Client: My target is a SnoaL-like domain protein from Ceratobasidium sp. AG-Ba: MPLASLEQNRTVWSLSPEELGLSPGELDVEQKWIQRFNDVADELNWSKWQEYWADDAFLVFGHKVRIEGREALTRHFDTYLKLFKSSRHELTRHSFDLTQGLIYQTAKVTSIINGDPTAKPIATPIITIIHKRVGESKLRGLEMYGDLSEVEDAIKQVMMSPS

The starting minibinder has 90 residues: GEVIVRLTMKKKDFKLVYKKLEGRDFKEEDLKAFAKEYKVRVEKNTGKEITLIANLDDMAIIRVMHAAKEVAKDAKKKGKEVKYTVERLN

Computed backbone of the complex, before any changes:
């Protein structure tokens, strides 16, 4: 993703490649991976998004759920992603922990719940920890933290609505 | 807080929901495995009606309820009606 357009670029980098211990080329590759990963997540299509995940990857969903491996992730995401009519990640910040192979990502995620007659957009600030070393094509794990109560309540209300 | 619900539907409609979820036709011998898989308690199971008790905090029952909504949607496109009810118990 180019950082040249202020009108289109919501990502803010706090450190230079030198401060991160990365070459400019390495940082560019990692930034492009991060943008594609989140863009594909917003397509709400696990068969496409799973290509960014290792076969034995894990998911931690706000300390509530730990899911490990392709089979379990597929069962989860085949249902979970269908709960949404739309999703948009607006990335705000990235940081790297090169020693541990982690990417810290902050975003505002705006979603509309599938089946919500009001089509209410719900904006949720989240932080995501992506377990991935520089240069790897697939993440080994994902941890997501944020206050998901508004999203969860909206899903419950849709599910409780009469047929 | 926990949201405990009673999900009630005609047995014929449950069979459509089961097929949507499992990709195969429902047999009565499947009910025990279904209840374990989707974390429901079967409150009533007759030839005409089935009633399931579940916790909405579990993603498993959300899968069942989503399938039920899809079955109802598909039926409506064909000029048919599939109904189910959800009653909060707590």
């Amino acid at each position: 993703m180019p950082l040249a357009s202020l009108e289109q670029n919501r990502t803010v980098w706090s450190l230079s490649p030198e401060e991160l211990g990365l070459s400019p080329g390495e940082l560019d590759v990692e930034q492009k991976w991060i943008q594609r990963f989140n863009d594909v997540a917003d397509e709400l299509n696990w068969s496409k998004w799973q290509e960014y995940w290792a076969d034995d990857a894990f998911l931690v969903f706000g300390h509530k759920v730990r899911i490990e491996g392709r089979e379990a992730l597929t069962r989860h995401f085949d249902t979970y992603l269908k709960l949404f009519k739309s999703s948009r990640h607006e990335l705000t910040r990235h940081s790297f922990d090169l020693t541990q192979g982690l990417i810290y990502q902050t975003a505002k995620v705006t979603s509309i719940i599938n089946g919500d007659p009001t089509a209410k957009p719900i904006a949720t600030p989240i932080i995501t920890i992506i377990h991935k070393r520089v240069g790897e094509s697939k993440l080994r794990g994902l941890e997501m933290y944020g206050d998901l109560s508004e999203v969860e309540d909206a899903i419950k209300q849709v599910m409780m609505s009469p047929s | 807080g926990e949201v405990i619900v009673r999900l009630t539907m005609k047995k014929k409609d449950f069979k459509l929901v089961y097929k949507k979820l499992e990709g195969r036709d429902f047999k009565e011998e499947d009910l025990k495995a279904f209840a374990k898989e989707y974390k429901v308690r079967v409150e009533k199971n007759t030839g005409k009606e089935i009633t399931l008790i579940a916790n909405l905090d579990d993603m498993a029952i959300i899968r069942v309820m989503h399938a039920a909504k899809e079955v109802a949607k598909d039926a409506k496109k064909k000029g048919k009606e599939v109904k189910y009810t959800v009653e909060r118990l707590n």

Where do they meet?

Consultant: The site spans two helical stretches of the target, around T79 to L83 and K156 to M160, plus its C-terminal tail. The binder presents helix 3, strand 4 and nearby loops. All structures and binding outcomes here are computed, not measured.

Client: Each round builds on the best design so far, the parent. What does the substitution V86I do?

Consultant: Predicted binding is weaker, so V86 stays. On strand 4, both valine and isoleucine rest against target M160. The extra carbon may fit less comfortably, but the contacts alone don't explain the loss.

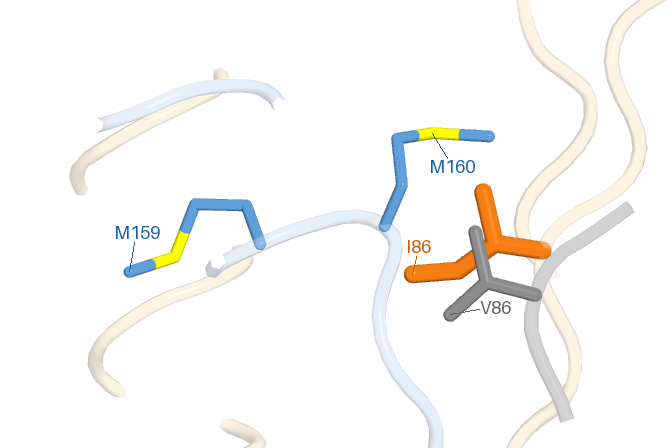
V86I beside target M159 and M160, with the old side chain gray, the new one orange and target residues blue. Each close-up shows one of several predicted models, with close polar atoms joined by dashes; some don't hold up in repeat predictions, and the text doesn't count them.

Client: And L56R?

Consultant: The modelled interface deteriorates sharply. The parent's loop leucine lies against target K156 and M160, while the variant has no reliable pose. Arginine probably spoils that nonpolar packing and brings positive charge near the lysine.

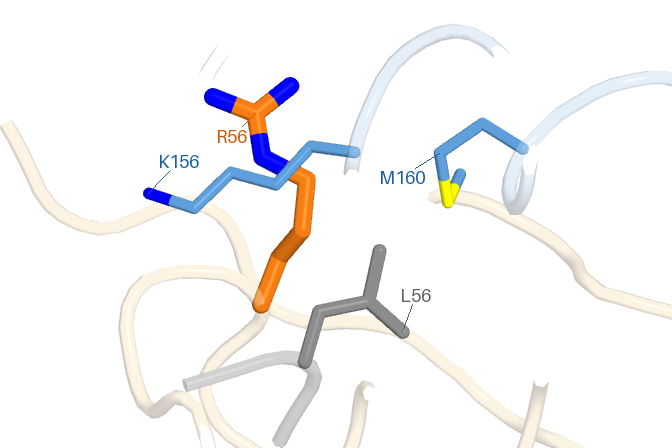
L56R with target K156 and M160.

Client: What about M59V?

Consultant: It underperforms in silico. Methionine reaches from helix 3 to target Y80; with valine, the binder's placement is uncertain. A short, branched side chain may not span the gap, and suits a helix less well.

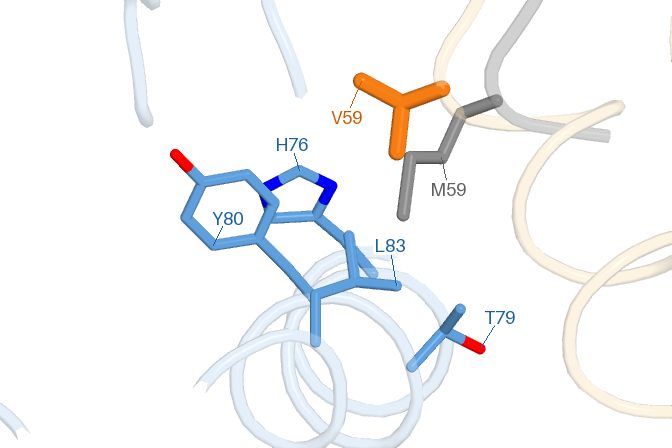
M59V with target H76, T79, Y80 and L83.

Client: How do E37D, Y84R and V86K fare together?

Consultant: They are predicted to diminish binding greatly, leaving no dependable pose. In the parent, E37 on helix 2 has no steady target contact, loop residue Y84 touches target S163 and hydrogen-bonds to it through the backbone, and V86 meets target M160. Putting charges at those packing positions is a plausible cause, though no substitution is isolated.

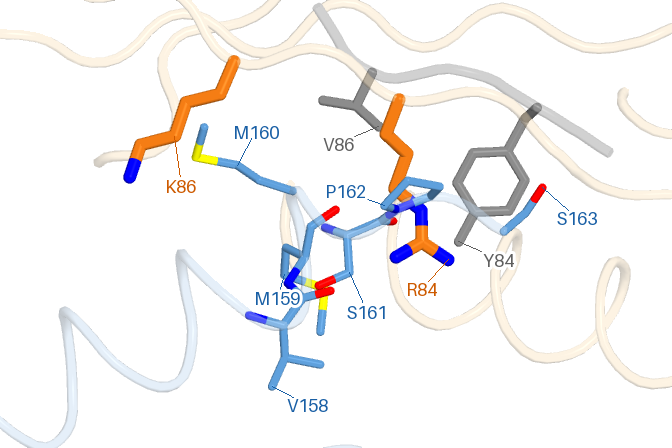
V86K and Y84R laid onto the parent's pose, with target V158 through S163.

Client: What happens with K69S?

Consultant: Predicted binding weakens. The helix 3 lysine hydrogen-bonds to the backbone of target V158 and lies along V158 and M159. Serine is probably too short for either job, although the variant's pose is too uncertain to confirm that.

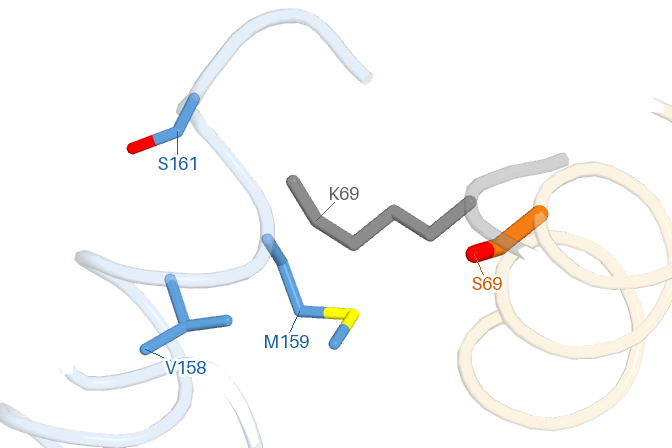
K69S with target V158, M159 and S161.

Client: And I62T, V86Y and R88E?

Consultant: That combination underperforms badly in silico and cannot be placed reliably. The parent's I62, on helix 3, nestles against target L83 and M159; on strand 4, V86 contacts target M160 and R88 grazes it. Threonine may sacrifice nonpolar contact and tyrosine may crowd the methionine, but their effects can't be separated from the charge reversal.

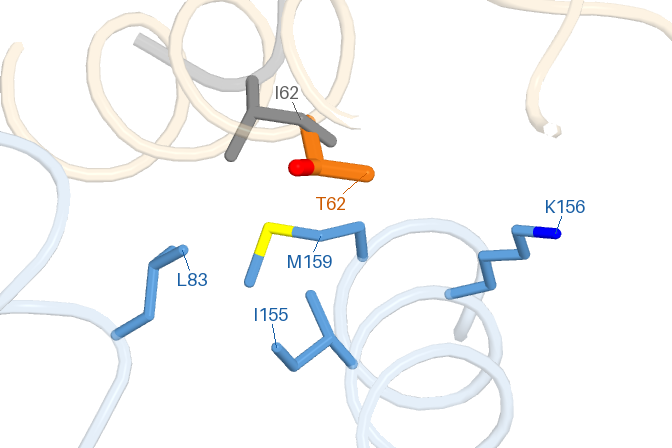
I62T with target L83, I155, K156 and M159.

Client: What of E37H, K69M and K83R?

Consultant: Predicted binding is much weaker, with no trustworthy pose. Binder E37 has no regular partner, and loop residue K83 only brushes target S163. Methionine cannot donate K69's hydrogen bond to target V158, making it a suspect, though the others may contribute.

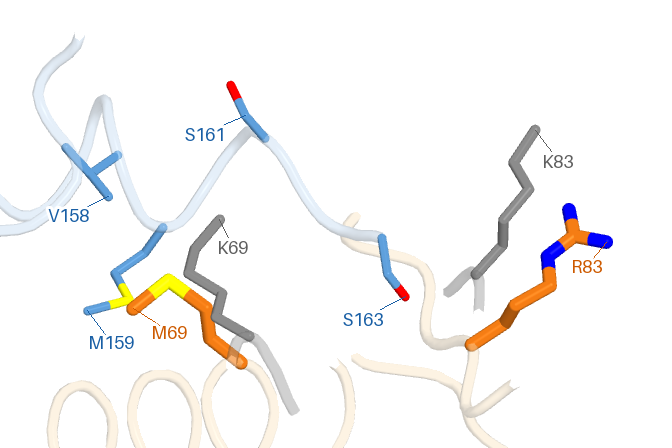
K69M and K83R with target V158, M159, S161 and S163.

Client: How does G1V do?

Consultant: The modelled interface deteriorates, so the starting design remains the parent. The N-terminal glycine only skims target K156, and the variant's placement is unresolved. So faint a contact offers little explanation.

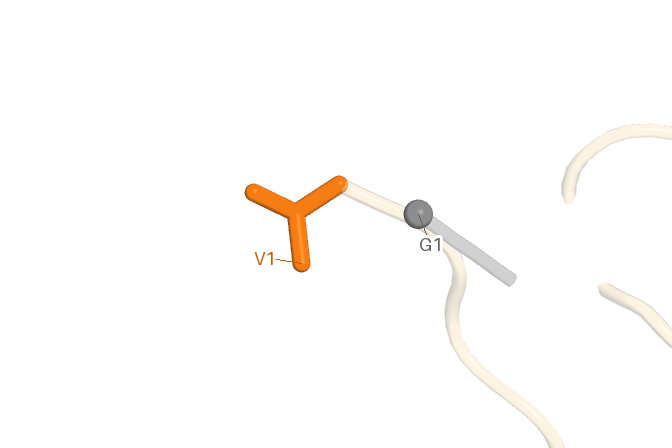
G1V, with no target residue close enough to draw.

Client: What comes of E37R, I62R and A68V?

Consultant: Together they are predicted to boost binding, and all three enter the parent. Where I62 touched target L83 and M159, R62 keeps M159 and forms a salt bridge with target E152, despite the nearby positive K156. Positions 37 and 68 have no steady target contact before or after. The bridge is an attractive explanation, but it isn't tested alone.

The surroundings shift too. Binder V3 gains target K156, binder L56 trades target M160 for M159, binder K69 leaves M159, and binder D57 comes near the like-charged target E152.

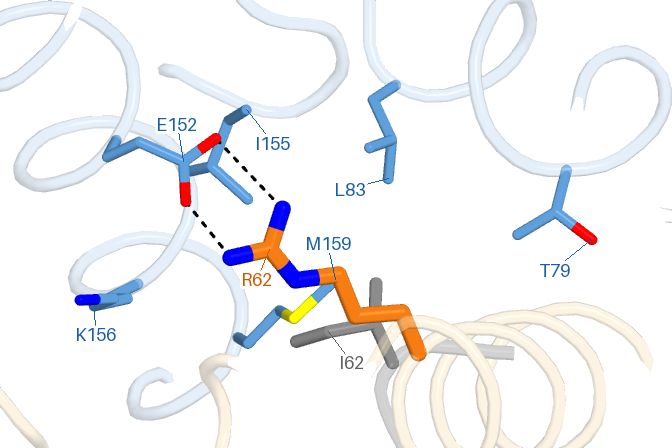
I62R with target L83, E152, K156 and M159.

Client: And L56V, K69S and V86T?

Consultant: The modelled interface deteriorates severely, with no credible pose. In this parent, L56 contacts target K156 and M159, V86 contacts target M160, and K69 lightly touches target V158 and S161. Shorter or more polar side chains plausibly erode that packing. K69S hurt the starting design by itself, but its share here is unknown.

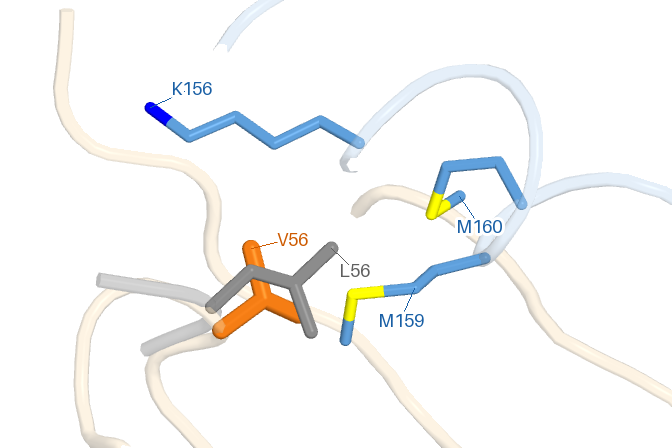
L56V with target K156, M159 and M160.

Client: What does Y84W do?

Consultant: It underperforms the parent in silico. The loop tyrosine now rests on target P162, and so does tryptophan. The larger ring finds no new partner, but why it does worse is unclear.

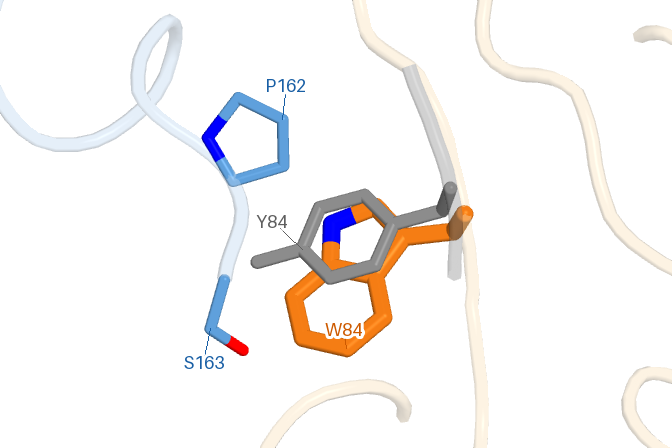
Y84W with target P162 and S163.

Client: How about R63E?

Consultant: Predicted binding is stronger, and E63 is carried forward. The helix 3 arginine sat close to target R75, positive against positive. Glutamate instead forms a salt bridge and packs against it, while retaining contact with target T79. Turning repulsion into attraction likely explains the gain. Binder R37 also now touches target R75 and makes a backbone hydrogen bond to it, despite their matching charges.

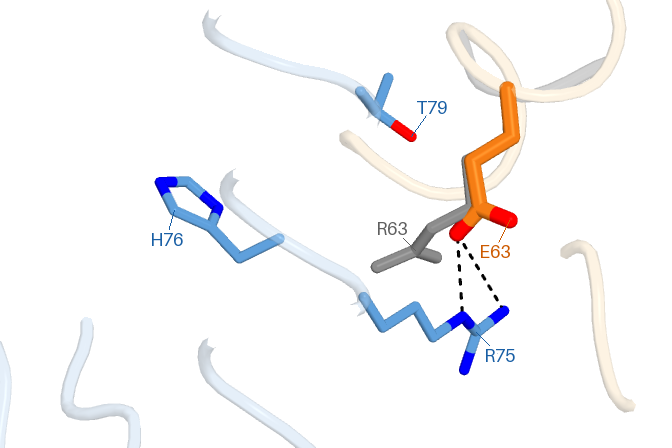
R63E with target R75, H76 and T79.

Client: And H66L?

Consultant: It outperforms the parent by a wide margin in silico and is kept. Histidine at this helix 3 position contacted only target K82; leucine adds target L83 and M159. A nonpolar side chain seems well suited to this hydrophobic patch, where the two target stretches meet. Nearby, binder R62 shifts its packing from target M159 to I155, and binder E63 loses its packing against target R75 but holds the salt bridge.

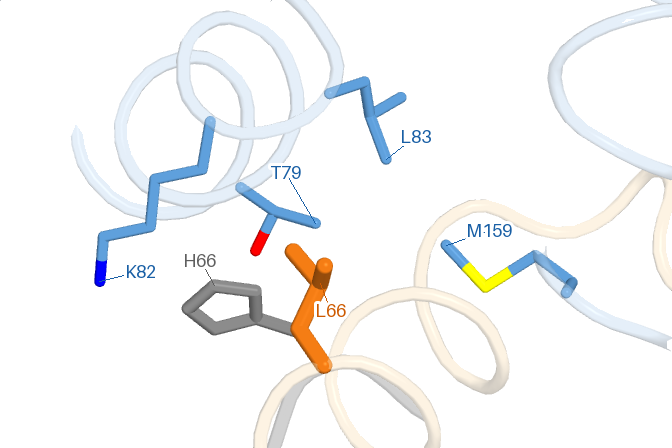
H66L with target T79, K82, L83 and M159.

Client: What about R88K?

Consultant: Predicted binding is essentially unchanged, so R88 stays. Both long, positive side chains lie against target M160 from strand 4, which suggests either can serve. Binder M59 picks up target H76 without evident benefit.

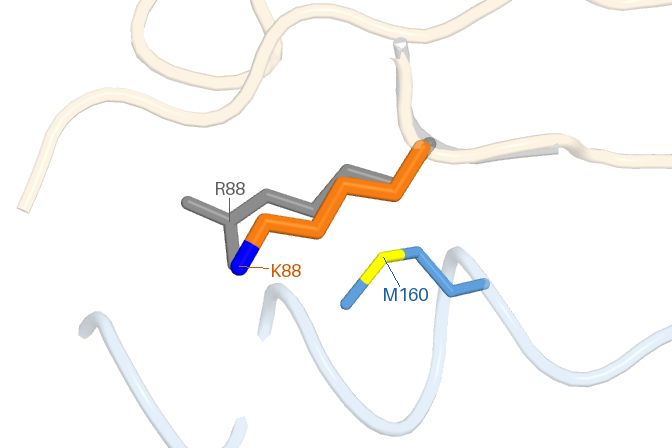
R88K with target M160.

Client: And I53V?

Consultant: It performs about the same in silico, and the parent keeps I53. Neither residue at this strand 3 position steadily contacts the target, consistent with a neutral result.

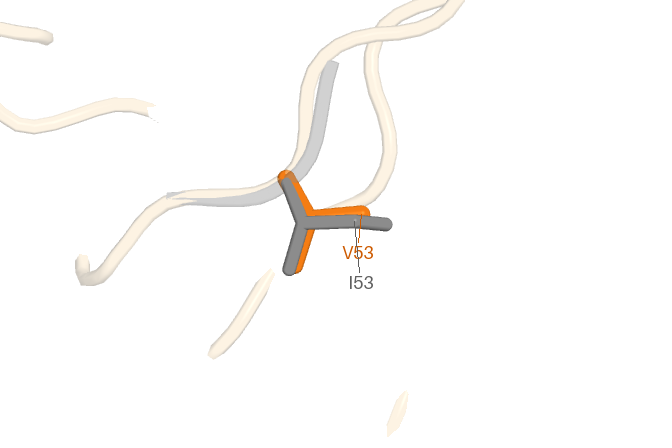
I53V, with no target residue near enough to show.

Client: Which design comes out best overall?

Consultant: The one carrying E37R, I62R, R63E, H66L and A68V, whose predicted binding is far stronger than the start's, with a confidently modelled interface: GEVIVRLTMKKKDFKLVYKKLEGRDFKEEDLKAFAKRYKVRVEKNTGKEITLIANLDDMAIREVMLAVKEVAKDAKKKGKEVKYTVERLN

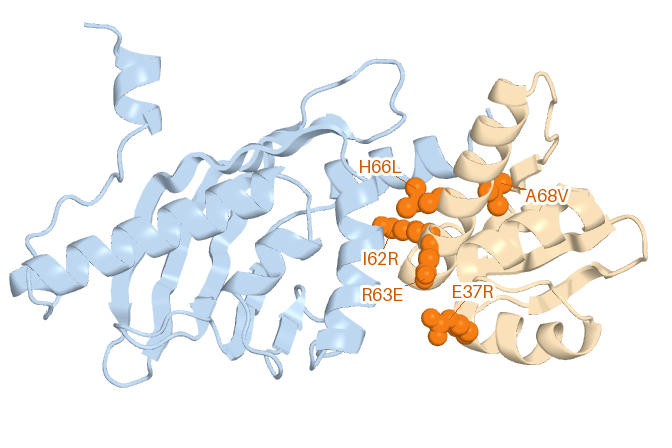
The final complex, with the target pale blue, the binder pale orange and side chains that differ from the start as orange spheres.

Client: What does this target want from a binder?

Consultant: The predictions favor a nonpolar centre flanked by complementary charges, largely on helix 3. The clearest evidence supports leucine at 66, against target L83 and M159, and glutamate at 63, opposite target R75. Arginine at 62 pairs with target E152, though its support comes from a combined round.

They also favor keeping the binder's long M59 against target Y80, L56 against target K156 and M159, compact V86 on target M160, Y84 on target P162, and K69 hydrogen-bonding to the target backbone. Binder D57 bridges to target K156 and binder M65 covers target M159, but neither is varied. Position 88 accepts arginine or lysine.

The predicted changes to avoid are shortening 59 or 69, enlarging 1, 84 or 86, and placing arginine at 56 or 63, where the target is already positively charged.